# Mutating a nanobody against a PqqD family chaperone

The starting design was a 117-residue nanobody (VHH) that sat with its CDR3 along an exposed strand of its target, a PqqD family peptide modification chaperone from Pontixanthobacter. The target sequence may be just one domain of that protein.

Target: MSAIRKASGEFIETDVDDETIIVSLASGELFSVKETGLAIWKLIDGSRDRGQLITALSAAYSVDETEIAYDIDAFLTDAARAGLLA

Starting nanobody: QVQLQESGGGLVQAGGSLRLSCKASGISFGDLDPTWYRQAPGKERELVALINTEGDTETVDSVKGRFTISRDNVQNTVYLEMNNLKPEDTAVYYCNALSPRYGFSYWGQGTQVTVSS

Numbering is sequential along each chain and follows no antibody scheme. All structures and effects here came from comparing computer-predicted complexes, and none was measured.

The binder's G103, S105 and W107 made backbone hydrogen bonds to target K34, S32 and L30, respectively, much as neighbouring strands do in a sheet. Binder F104 reached between that strand and a target helix, while R101, Y102 and Y106 met the helix around D71 and D78. Each variant was compared with its parent, the best design up to that point.

## F104Y

Predicted binding was greatly reduced by F104Y, in CDR3. The phenylalanine had occupied a mostly hydrophobic pocket formed by target F31, V33, F75, D78, A79 and L84. With tyrosine, the complex could not be placed reliably. The added hydroxyl may have lacked room or a polar partner. The parent was kept.

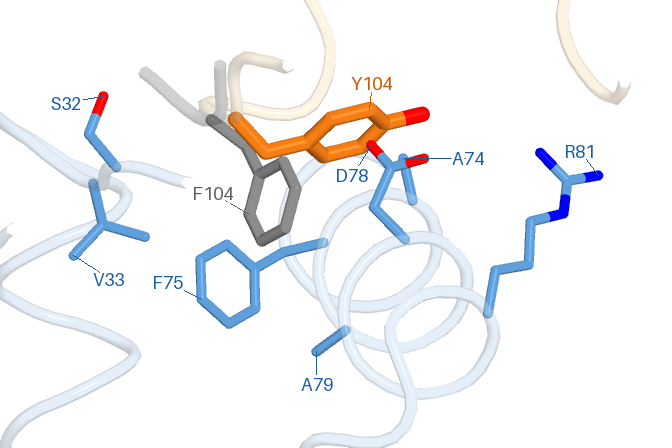
F104Y laid onto the parent's pose near target V33, F75, D78 and A79, with the old side chain gray, the new one orange and target residues blue. Here and below, any dashes link polar atoms that lie close in one sampled model; a bond that most other predictions lack is treated as absent in the text.

## Y102S

This CDR3 mutation was expected to enhance affinity substantially. The tyrosine had spread across target T36, D71, A74, F75 and D78. Serine covered only A74 and F75, yet kept both the backbone hydrogen bond to target G37 and a hydrogen bond to D78.

Elsewhere, binder S99 gained a hydrogen bond to target D78, F104 reached target A82, and I27 met target R81. Binder L98 lost contact with target K34, and R101 stopped resting against target D71. Removing the ring plausibly let the loop settle better against the helix. Y102S became the parent.

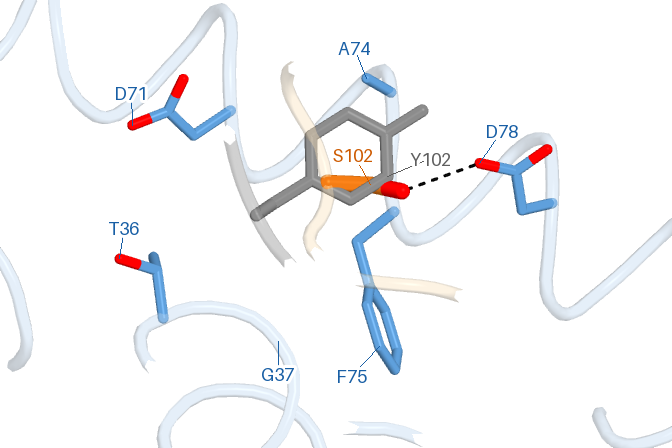
Y102S beside target T36, G37, D71, A74, F75 and D78.

## G103A

The predicted effect of G103A, the next position along CDR3, was positive. Glycine had offered only a backbone hydrogen bond to target K34. Alanine kept that bond and added nonpolar contact with the same lysine. Its methyl group may also have made the loop less flexible. G103A was carried forward alongside Y102S.

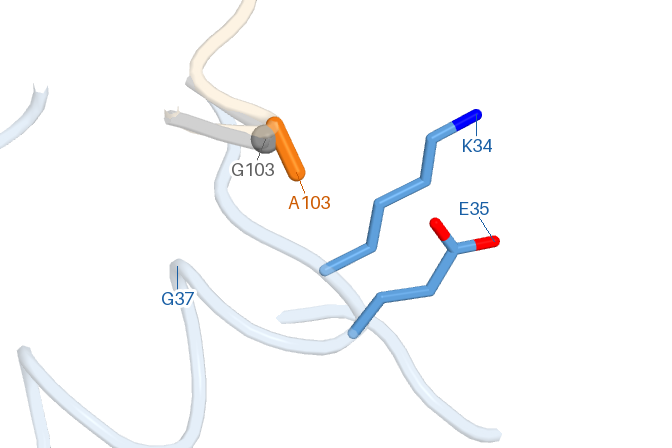
G103A next to target K34, E35 and G37.

## F104V

Predicted affinity was far lower with F104V, and the mutation was dropped. The parent's ring filled the pocket, now including target A82, whereas the valine variant had no dependable binding arrangement. Valine is hydrophobic but short and branched near the backbone, so it probably could not span the gap between strand and helix.

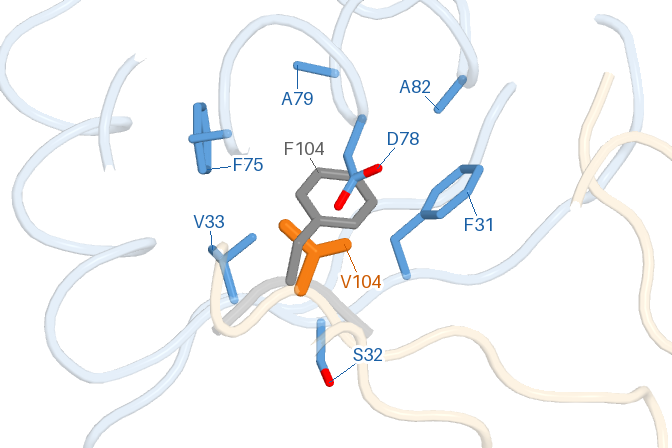
F104V with target F31, V33, F75, A79 and A82.

## R101G

R101G, in CDR3, was predicted to destabilize the complex. In this parent, the arginine formed salt bridges with target E67 and D71, hydrogen-bonded to the E67 backbone, and lay along Y70, D71 and A74. Glycine only grazed D71 and A74. A long, positively charged side chain appeared well suited to this acidic stretch of helix, and R101 stayed.

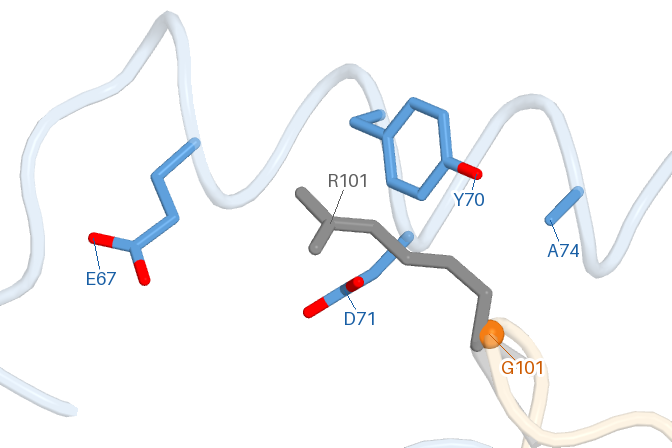
R101G facing target E67, Y70, D71 and A74.

## S102Y

Restoring the tyrosine, now with A103 present, sharply reduced predicted binding. The ring again covered target T36, D71 and D78 in addition to A74 and F75, and the hydrogen bonds to G37 and D78 persisted. Binder A103 also picked up target E35.

However, binder R101 lost its contact with target A74 and its bond to the E67 backbone, and binder I27 left target R81. The larger footprint at 102 seemed to come at the expense of other residues' fit. Serine was retained.

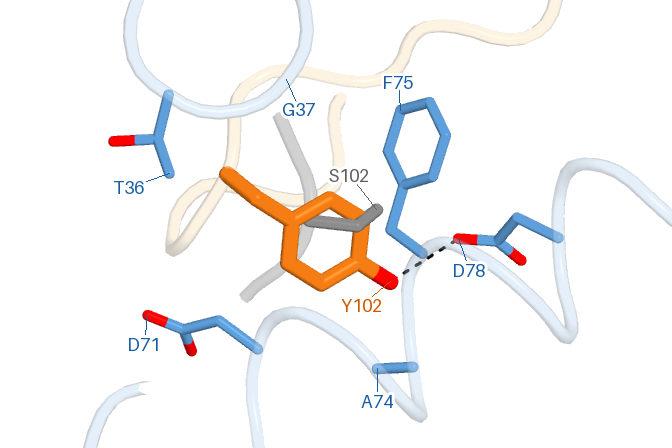
S102Y among target T36, G37, D71, A74, F75 and D78.

## S105G

The predicted effect of this CDR3 mutation was negative. Glycine preserved the serine's backbone hydrogen bond to target S32, and binder L98 even regained contact with target K34, so the contacts did not explain the decline. One possibility is that glycine's flexibility made this strand-like segment harder to hold in shape. The parent stood.

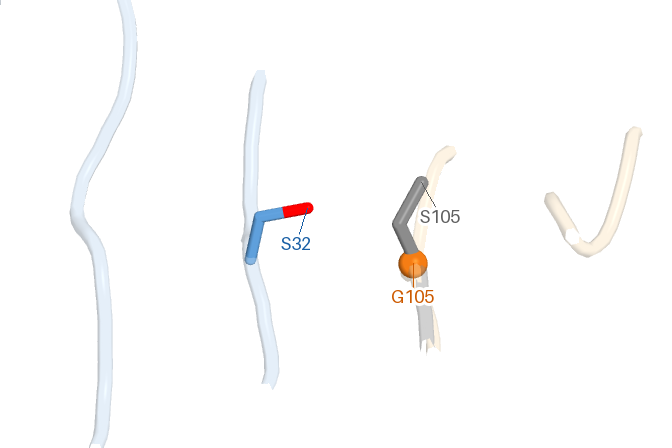
S105G opposite target S32.

## Y106V

Y106V, at the end of CDR3, was expected to reduce affinity considerably. Tyrosine had leaned against target F31 and D78 and hydrogen-bonded to the aspartate, linking strand and helix. Valine touched only F31, having neither the reach nor a polar group for D78. It was not adopted.

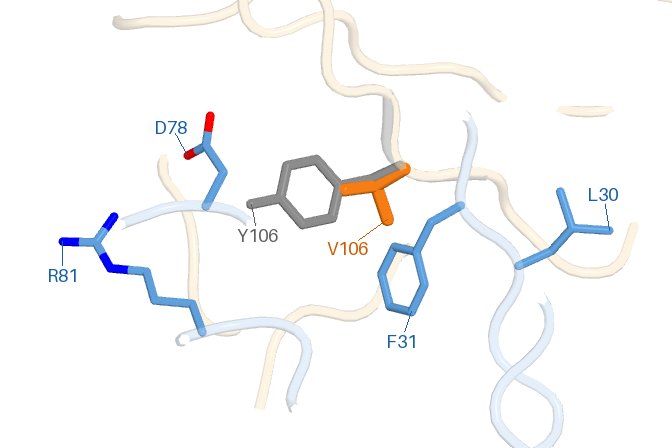
Y106V near target L30, F31, D78 and R81.

## Y106R

Arginine at this position also gave much lower predicted affinity and was discarded. It might have paired with target D78, but in the model it contacted only F31, and binder I27 lost target R81. Length and favorable charge apparently could not replace a rigid ring that held a hydroxyl beside the aspartate.

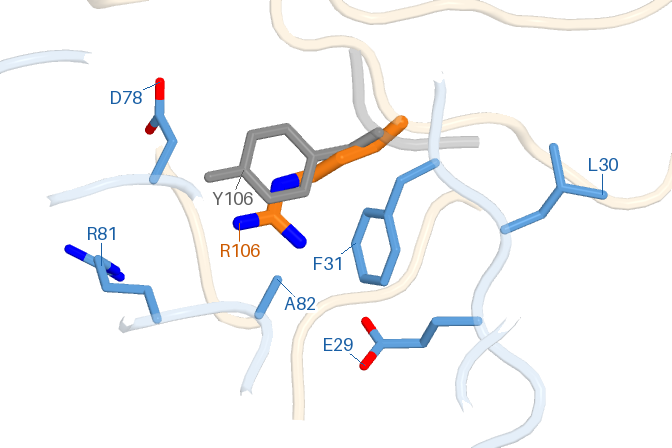
Y106R with target E29, F31, D78, R81 and A82.

## F104S

F104S was predicted to destabilize the complex severely. Where phenylalanine had nestled among target F31, V33, F75 and their neighbours, serine left no trustworthy placement to inspect. A small polar side chain would probably leave this hydrophobic pocket largely empty. The parent was unchanged.

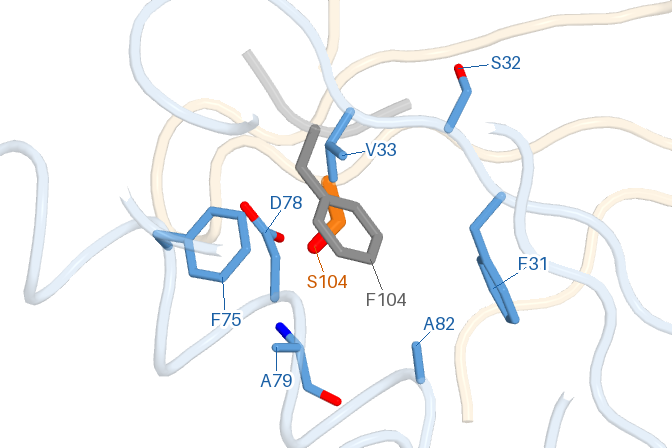
F104S laid onto the parent's pose beside target F31, V33, F75, A79 and A82.

## F104L

With leucine at 104, predicted binding was heavily reduced. Of the pocket that phenylalanine had filled, leucine touched only target V33. Binder R101 also lost its interactions with target E67 and A74, suggesting that a poorly filled pocket disturbed the rest of the loop. F104 remained.

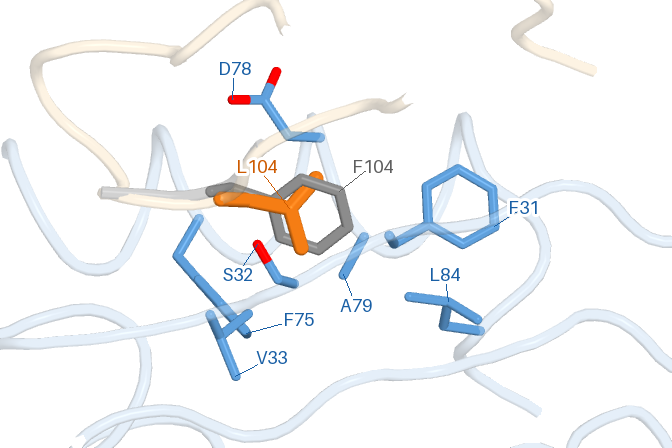
F104L among target F31, V33, F75, A79 and L84.

## S102L

The predicted effect of S102L was strongly negative, and serine stayed. It had fitted against target A74 and F75, with hydrogen bonds to G37 and D78; with leucine, the docking became uncertain. Leucine adds bulk and has no hydroxyl to offer D78. Together with the tyrosine results, this suggested a site that prefers a small polar residue.

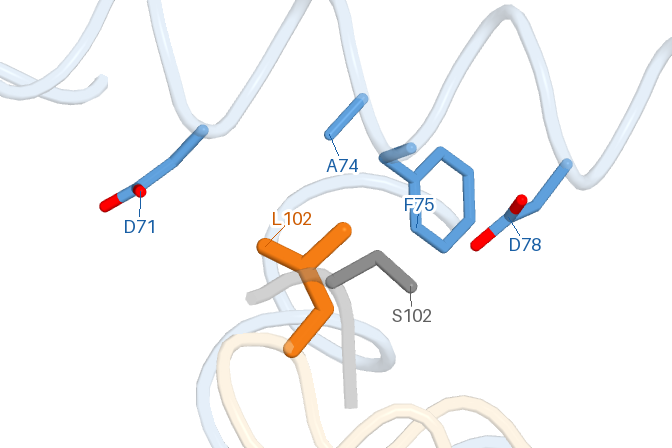
S102L facing target D71, A74, F75 and D78.

## P34N

Predicted binding was improved by P34N, in the binder's CDR1. Neither proline nor asparagine made lasting contact with the target, so the interface offered no direct explanation. Replacing proline frees the backbone and restores an amide hydrogen, which may have helped the nanobody's own fold support CDR3. P34N joined Y102S and G103A in the parent.

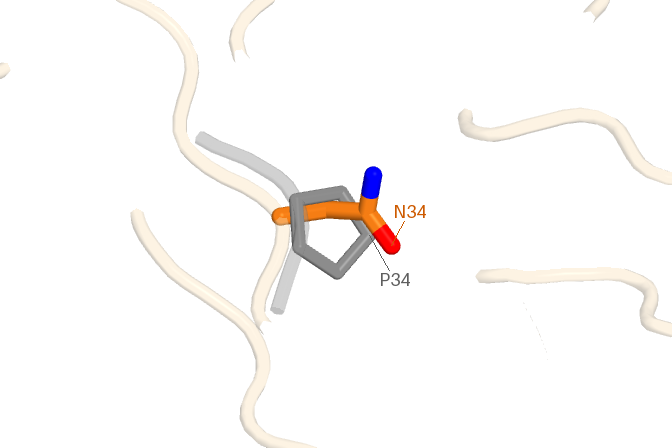
P34N in the binder, with no target residue close enough to be drawn.

## Y106E

Y106E lowered predicted affinity by a wide margin and was rejected. Glutamate kept contact with target F31 but lost the tyrosine's contact and hydrogen bond with D78, which its negative charge would tend to repel. Binder Q3 also left target E29, and R101 lost its salt bridge to target D71, although L98 regained target K34. As with valine and arginine, the link to D78 was missing.

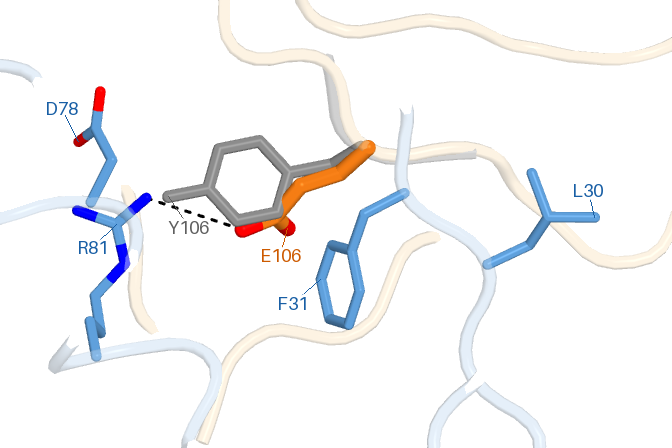
Y106E near target L30, F31, D78 and R81.

## F104Y with N34, S102 and A103

In this newer parent, F104Y was again expected to reduce affinity greatly. Phenylalanine's well-defined seat in the pocket gave way to a complex with no reliable arrangement. The accumulated mutations had apparently made the site no more accepting of a hydroxyl, and the parent was kept.

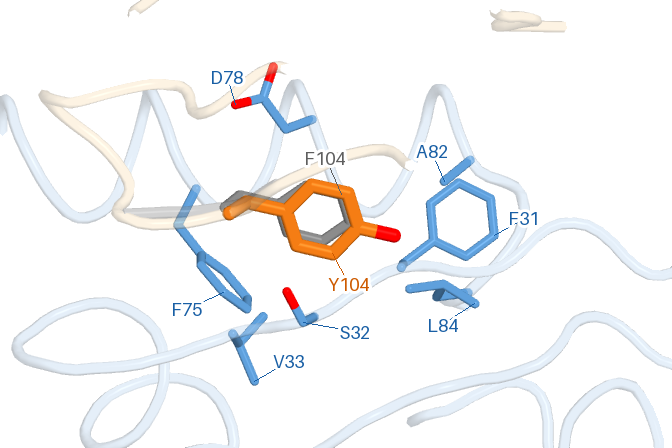
F104Y with target F31, V33, F75, A82 and L84.

## F104W

Tryptophan at 104 was predicted to destabilize the complex markedly, so it was not taken forward. It still touched target F31, V33, F75, D78, A79 and L84, losing only A82, and binder S105 gained contact with target S32. Those small changes did not account for so large a decline. The bigger ring may have reached the same walls while fitting them less well.

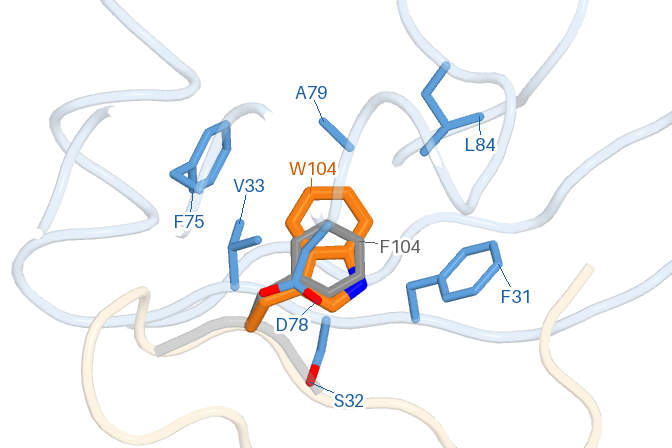
F104W surrounded by target F31, V33, F75, D78, A79 and L84.

## F104L with N34, S102 and A103

Predicted affinity was once more far lower with F104L. This time leucine reached target V33 and A79, still only part of phenylalanine's pocket. Binder Y106 lost its contact and hydrogen bond with target D78, and R101 lost its salt bridge to target E67. In both backgrounds, then, the disruption spread beyond the pocket. F104 was retained.

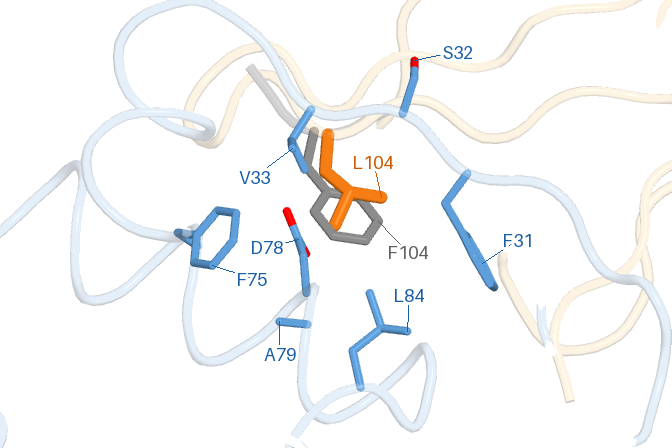
F104L beside target F31, V33, F75, D78, A79 and L84.

## F104Q

F104Q had a large negative predicted effect and was set aside. The ring's contacts with the pocket were replaced by an unresolved binding arrangement. Glutamine has some reach, but its flexible chain and polar amide were probably a poor match for walls such as target F31, V33 and F75.

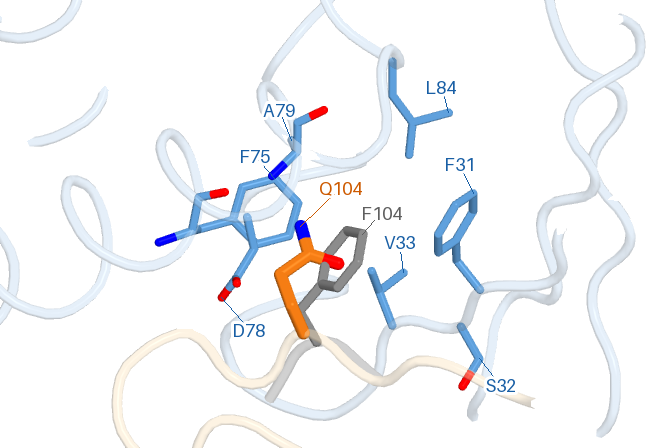
F104Q laid onto the parent's pose near target F31, V33, F75, A79 and L84.

## A103L

Predicted binding was essentially unchanged by A103L. Leucine kept alanine's backbone hydrogen bond and contact with target K34 and extended to E35, while binder L98 also met K34. Meanwhile, binder S102 lost its backbone hydrogen bond to target G37. The gains and the loss may have cancelled, and alanine stayed.

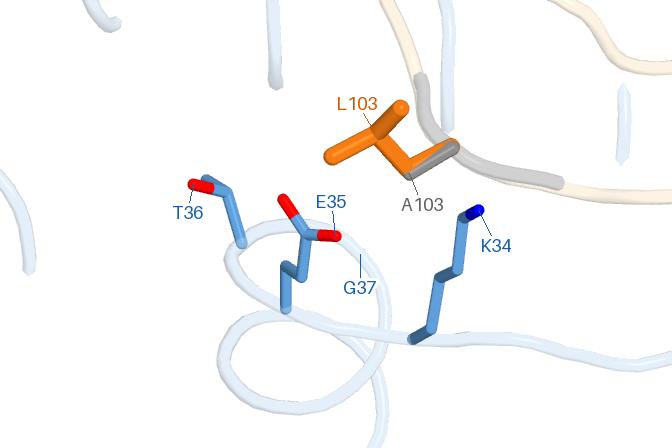
A103L along target K34, E35, T36 and G37.

## The final design and what the target favors

The best design combined P34N, Y102S and G103A. Its predicted binding was far better than that of the start, and its interface was modelled with confidence.

Final nanobody: QVQLQESGGGLVQAGGSLRLSCKASGISFGDLDNTWYRQAPGKERELVALINTEGDTETVDSVKGRFTISRDNVQNTVYLEMNNLKPEDTAVYYCNALSPRSAFSYWGQGTQVTVSS

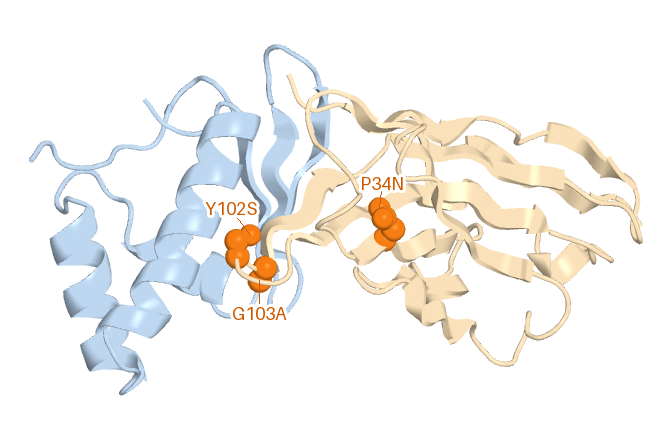
The whole final complex, with the target pale blue, the binder pale orange and side chains that differ from the start as orange spheres.

The predictions favored a binder that runs along the target's exposed strand, with positions 103, 105 and 107 making backbone hydrogen bonds to target K34, S32 and L30. Glycine was best avoided at 103 and 105. Alanine sufficed at 103, where leucine added no net benefit, and serine was preferred at 105. Away from the interface, asparagine was favored over proline at binder position 34, for reasons that remained unclear.

From that strand, the design needed phenylalanine at 104 in the pocket lined by target F31, V33, F75, D78, A79, A82 and L84. Smaller, aliphatic and polar replacements all fared far worse in the predictions, as did both larger aromatics.

Along the target helix, the predictions favored arginine at 101 for E67 and D71, and hydroxyl groups around D78, supplied by binder S99, S102 and Y106. The side chain carrying the hydroxyl mattered: position 102 favored a small serine over bulky tyrosine or leucine, whereas 106 favored a tyrosine bridging target F31 and D78 over valine or either charged residue tried.